# Minibinder edits against the Actinomycetes 3-phenylpropionate/cinnamic acid dioxygenase small subunit

Target sequence: MPLSTADRLAIHELISLHGHLADDRRHDDLAELLTEDAAYDVSDFGLGTVRGLPALTDLFRTAPGDQPRGHHVTNVIVTEEPGLDDVARVRSKGIAVMADGRADTVGYDDEVVRTPAGWRIRRRKVVARS

Starting binder: MSKREIYREYLEEIVEFVEKNVGVDLDLIVAIMYQKFDDLDDPEDLKEFLKNLVDSFYAYVKRKGINSEEDKEFLKKLRKKIEELE

All structures and effects on binding described here come from computation, not experiment.

## Lys20→Ile, Val24→Leu, Ala31→Val, Ser56→Asn

This mutant is predicted to bind more weakly than the starting design, which remains the reference (the best design so far, on which each mutant is built). Leu24 and Val31 reach additional target residues, but position 24 leaves target Ile95 and Thr105, and position 56 loses its hydrogen bond to the target's Gly46 backbone. Either loss may contribute.

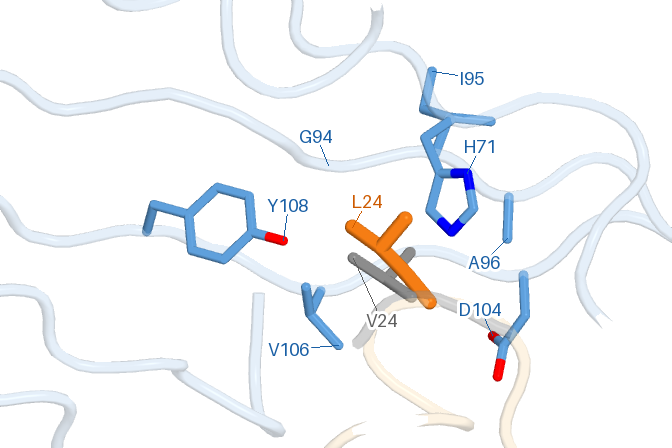
Val24→Leu near target Gly94, Ala96 and Val106, with the old side chain gray, the new one orange and target residues blue. In every panel, a dashed line is a polar contact in that particular model; the discussion ignores those that don't recur across predictions.

## Val22→Ile, Asp27→Pro, Val30→Ile

Predicted binding is about the same, so the reference stays. Ile22 settles against target Phe45, position 27 trades target Ala63 for Gln67, and Ile30 still meets target Pro64.

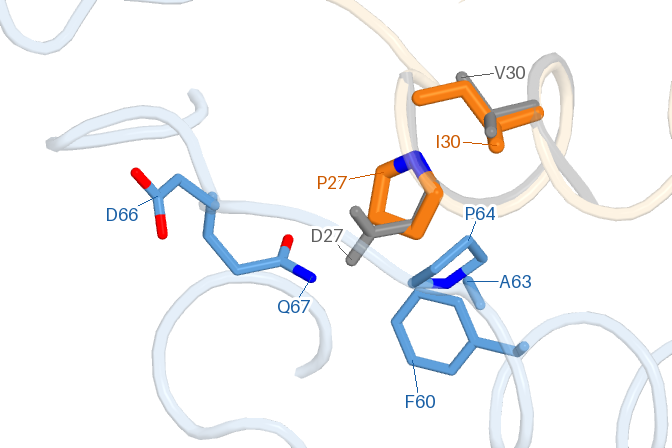
Asp27→Pro and Val30→Ile beside target Ala63, Pro64 and Gln67.

## Lys20→Leu, Val30→Leu, Phe49→Val

These edits make little difference to predicted binding and are not kept. Leu20 retains the hydrogen bond to target Arg102, which uses the binder's backbone. Val49 loses target Leu47, perhaps offset by new contacts such as binder Tyr34 with target Pro64.

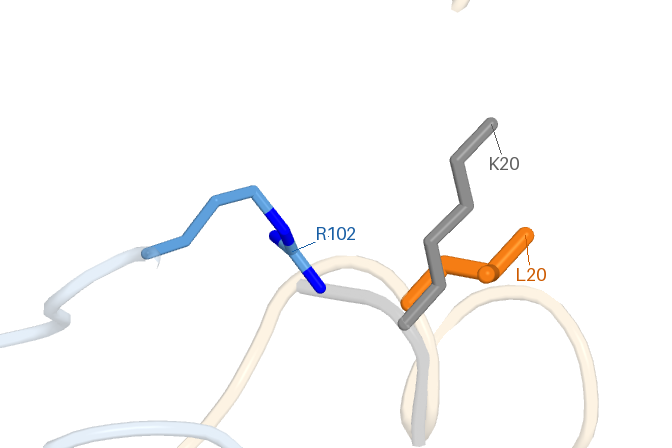
Lys20→Leu next to target Arg102.

## Asp25→Asn, Ile29→Ala, Ala31→Leu, Ile32→Leu

The mutant is predicted to bind far more weakly. Neutral Asn25 lacks the hydrogen bonds that aspartate makes to target Tyr40 and Tyr108, while small Ala29 gives up most of the contact with target Phe45 and Leu47. Both are plausible causes, though neither is isolated.

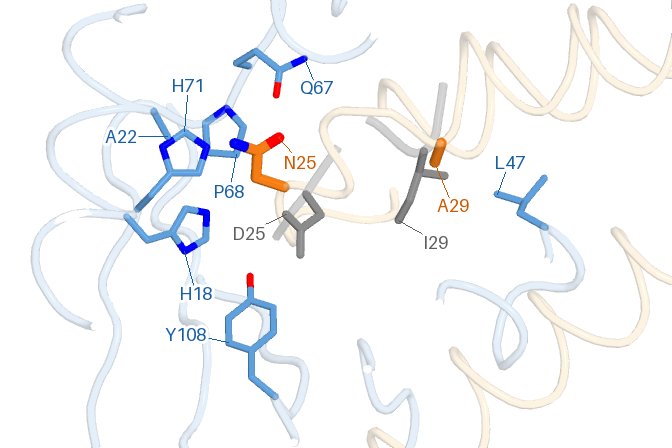
Asp25→Asn and Ile29→Ala, with target Leu47 and Tyr108.

## Asp27→Pro, Leu28→Phe, Ile32→Val

This combination is predicted to bind more tightly and becomes the reference. Phe28 keeps leucine's contacts with target Tyr40, Leu59 and Phe60 and adds Val50 and Leu56, suggesting that the ring fills this hydrophobic pocket better. Pro27 extends to target Gln67 and Pro68, and Val32 keeps isoleucine's partners. The credit cannot be assigned to one edit.

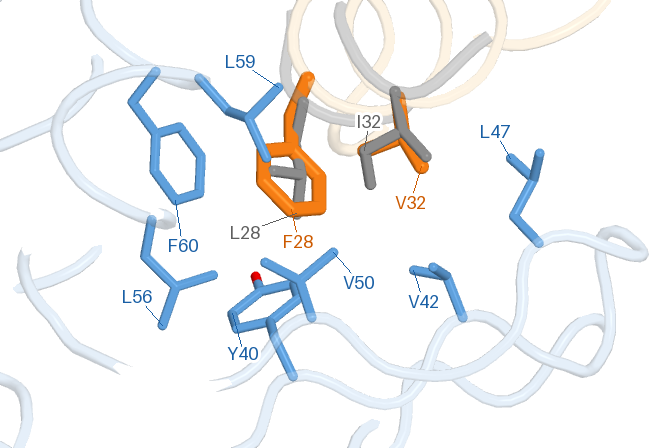
Leu28→Phe and Ile32→Val among target Tyr40, Val50, Leu56, Leu59 and Phe60.

## Val30→Met, Arg63→Glu

Computed binding hardly moves, and the reference stands. Met30 keeps the contact with target Pro64. Glu63 gains a salt bridge to target Arg129, possibly worth little because water competes for both charges.

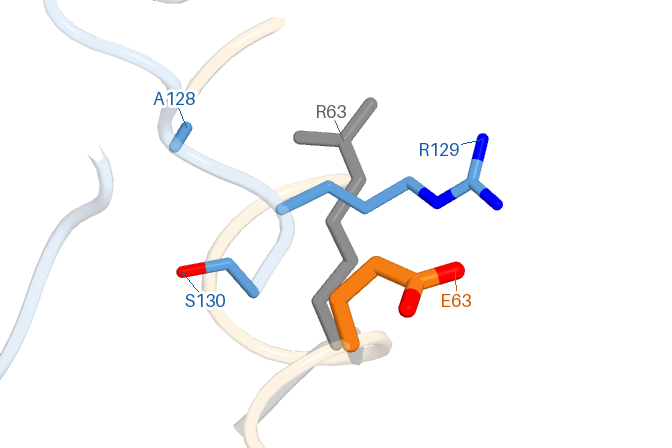
Arg63→Glu alongside target Ala128, Arg129 and Ser130.

## Lys36→Val, Phe49→Leu

The pair is predicted to bind about as well as the reference and is set aside. Both smaller side chains withdraw from target Leu47, and binder Asn52 loses its hydrogen bond to target Gly46. These contacts appear dispensable here.

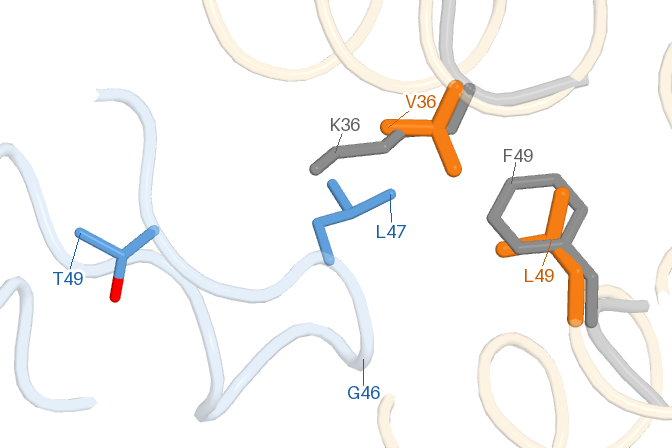
Lys36→Val and Phe49→Leu around target Gly46, Leu47 and Thr49.

## Val22→Asn, Phe28→Arg, Ala31→Met

With these edits, the design is expected to bind more weakly. Arg28 retains only Phe60 of the target's hydrophobic pocket, where a charge is probably unwelcome. A new hydrogen bond from Asn22 to the target's Asp66 backbone does not rescue the mutant.

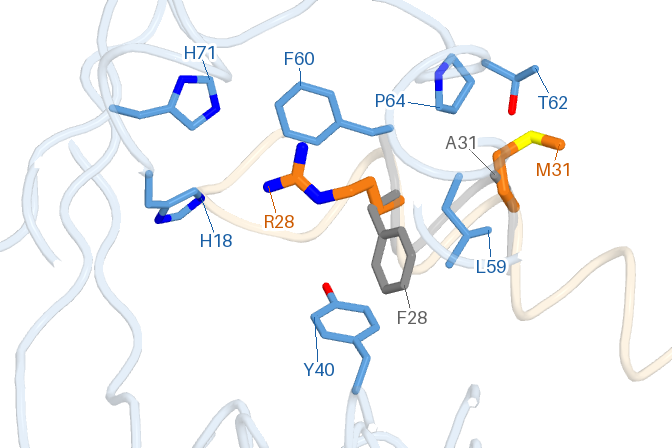
Phe28→Arg and Ala31→Met, with target Tyr40, Leu59, Phe60 and Pro64.

## Gly23→Val, Asp25→Glu

The mutant is predicted to bind more tightly, and both edits enter the reference. Glycine offers only a backbone hydrogen bond, whereas Val23 lies against target Ala96, Met98, Ala103 and Asp104. The longer Glu25 preserves the hydrogen bonds to target Tyr40 and Tyr108 while resting against Tyr40 and Val126. Added burial at either position may explain the gain.

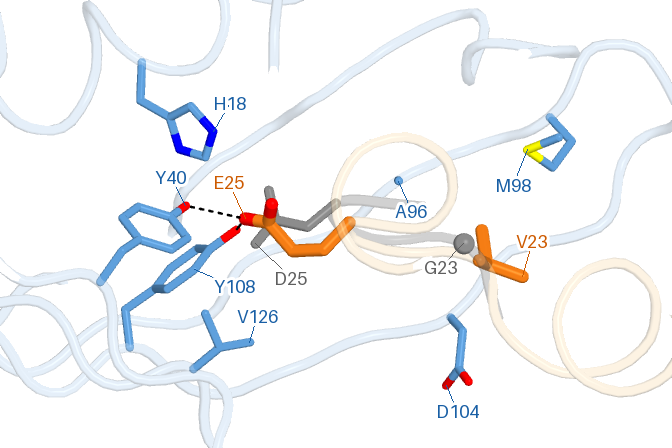
Gly23→Val and Asp25→Glu amid target Tyr40, Ala96, Met98 and Tyr108.

## Gln35→Ser, Ser56→Ala

No real change in binding is predicted, so neither edit is retained. Ser35 largely lets go of target Leu59, while Ala56 gains contact with target Phe45.

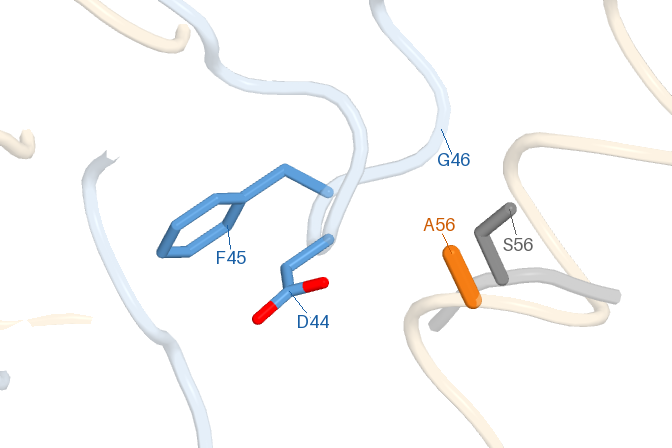
Ser56→Ala by target Asp44, Phe45 and Gly46.

## Glu19→Lys, Lys20→Tyr, Ala31→Ile, Phe57→Asn

Much weaker binding is predicted for this set. Polar Asn57 abandons target Phe45, as does binder Tyr60, and uncovering that ring is probably costly. Position 20 also loses its backbone hydrogen bond to target Arg102, and binder Lys64 its salt bridge to target Asp104, although Ile31 adds target Leu59.

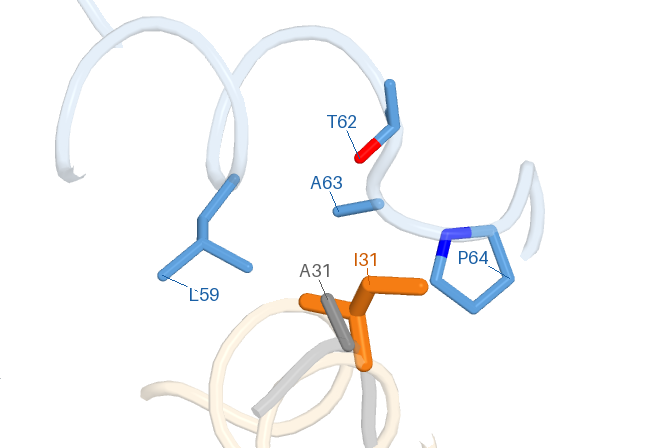
Ala31→Ile facing target Leu59, Thr62, Ala63 and Pro64.

## Glu25→Leu, Ala31→Ile

This mutant is predicted to bind far more weakly. Leu25 finds hydrophobic partners in target Phe45, Val106 and Val126, but cannot accept hydrogen bonds from target Tyr40 and Tyr108. That loss is a likely cause, though the bulkier Ile31 may share the blame.

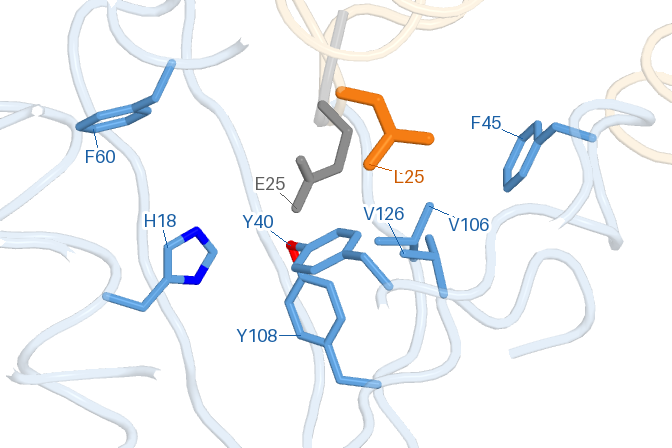
Glu25→Leu near target Tyr40, Val106, Tyr108 and Val126.

## Glu25→Arg, Phe28→Ile, Lys36→Arg, Tyr60→Phe

Predicted binding weakens sharply. Arg25 reverses the charge and loses the bonds to the target tyrosines, and Ile28 no longer reaches target Val42 or Leu56. New hydrogen bonds from Arg36 to the target backbone at Leu47 and Thr49 evidently fail to compensate.

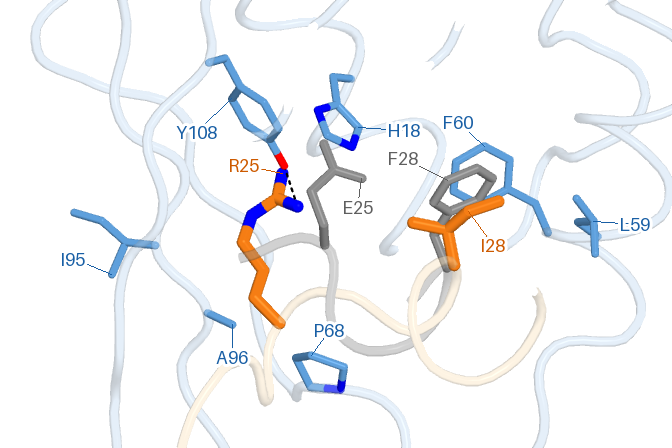
Glu25→Arg and Phe28→Ile near target Leu59, Phe60 and Tyr108, with the old binder laid onto the new pose.

## Met33→Ala, Arg63→Lys

The design is predicted to bind more weakly. Ala33 only grazes target Leu47, and binder Lys36 loses it too, which may leave the leucine exposed. Position 63 shifts from target Arg129 to Ser130, and that could also matter.

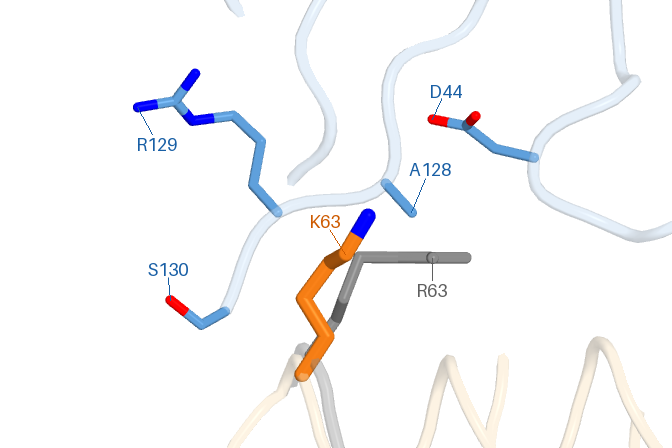
Arg63→Lys beside target Ala128, Arg129 and Ser130.

## Val24→Ala, Lys47→Arg, Leu53→Ile, Tyr60→Ile

Predicted to bind more tightly, this mutant takes over as the reference. Ala24 gives up target Gly94, Ile95 and Ala96, but it and binder Val23 gain backbone hydrogen bonds to target Asp104. The smaller side chain may let the loop sit closer to that strand, although no mutant tests it alone. Ile53 and Ile60 keep their predecessors' partners, and binder Arg47 makes no lasting target contact.

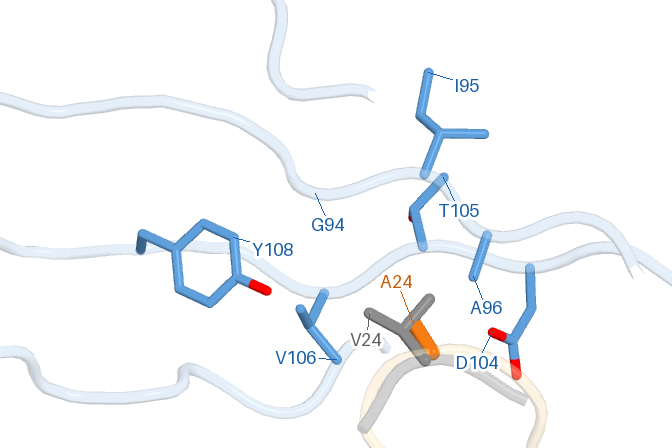
Val24→Ala against target Asp104, Thr105 and Val106.

## Met33→Asp, Arg63→Lys

This pair is expected to bind far more weakly. The binder cannot be placed reliably, so contacts offer no explanation. One inference is that a carboxylate is a poor substitute for methionine beside the target's hydrophobic Leu47.

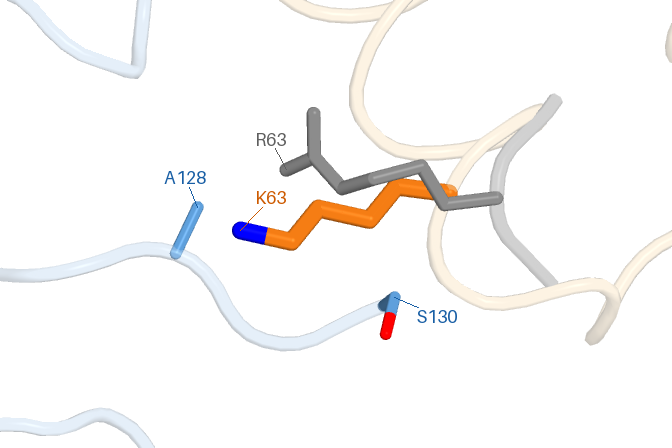
Arg63→Lys near target Ala128 and Ser130, with the mutant laid onto the reference's pose.

## Val30→Ile, Gln35→Ser

Modelled binding is essentially unchanged, and the reference holds. Ile30 still meets target Pro64. Ser35 and binder Val32 retreat from target Leu59, apparently at little cost.

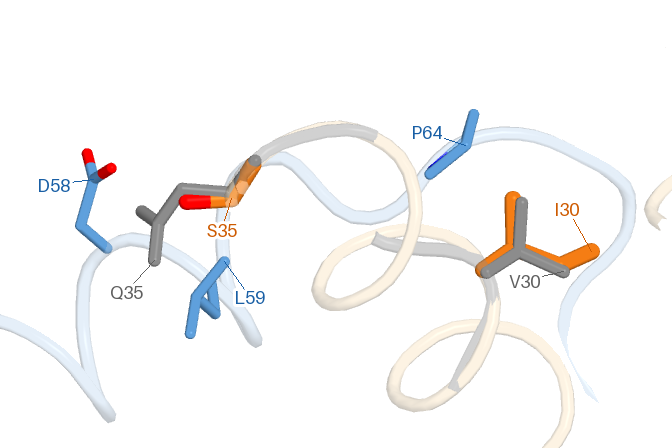
Val30→Ile and Gln35→Ser, with target Asp58, Leu59 and Pro64.

## Glu25→Tyr, Phe28→Leu, Phe57→Met

The mutant is predicted to bind much more weakly. Tyr25 keeps a hydrogen bond to target Tyr108 but not Tyr40, and Leu28 loses target Val42, Val50 and Leu56. Met57 still touches target Phe45, so the other two edits seem likelier causes.

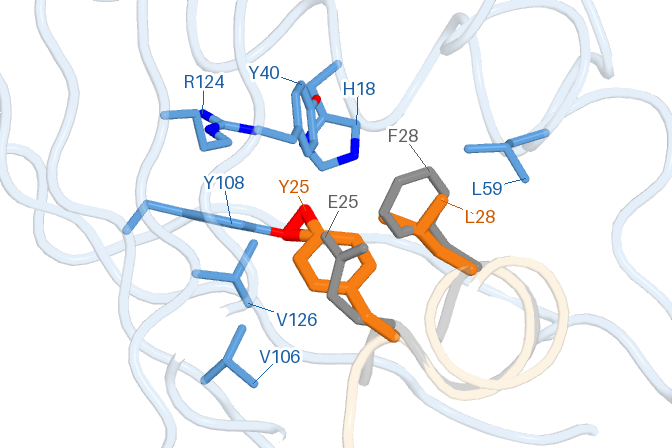
Glu25→Tyr and Phe28→Leu among target His18, Tyr40, Leu59 and Tyr108.

## The final design and what the predictions favor

The best design carries Gly23→Val, Val24→Ala, Asp25→Glu, Asp27→Pro, Leu28→Phe, Ile32→Val, Lys47→Arg, Leu53→Ile and Tyr60→Ile. It is predicted to bind far more tightly than the start, with a confidently modelled interface.

Final binder: MSKREIYREYLEEIVEFVEKNVVAELPFIVAVMYQKFDDLDDPEDLREFLKNIVDSFYAIVKRKGINSEEDKEFLKKLRKKIEELE

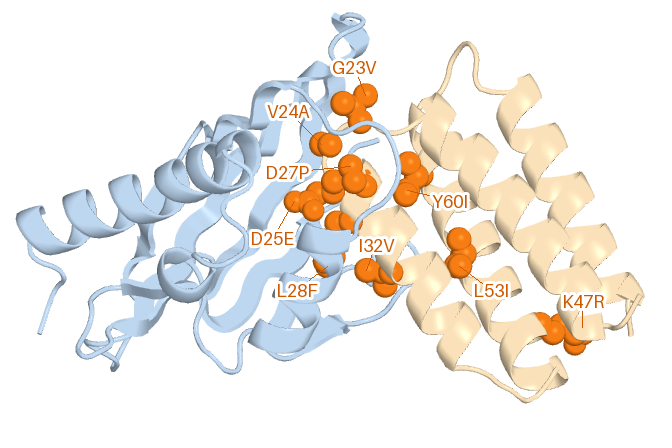
The final complex, with the target pale blue, the binder pale orange and side chains that differ from the start as orange spheres.

Because edits come in groups, individual preferences are inferences. In the binder's loop, the predictions favor valine at 23 and alanine at 24, with their backbones bonded to target Asp104, then a carboxylate at 25 that bridges target Tyr40 and Tyr108. In the helices, they favor phenylalanine at 28 for the target pocket around Leu56, Leu59 and Phe60. They also favor hydrophobic cover for target Leu47 from binder positions 32, 33 and 53, and for target Phe45 from 29, 57 and 60. Binder positions 30, 35 and 49 tolerate the substitutions tried.

The predictions argue against losing the acid at 25, placing a charge at 28 or 33, trimming 29 or 33 to alanine, or making 57 polar. Every mutant that enlarges binder Ala31 is also predicted to bind more weakly, though each carries other suspect edits.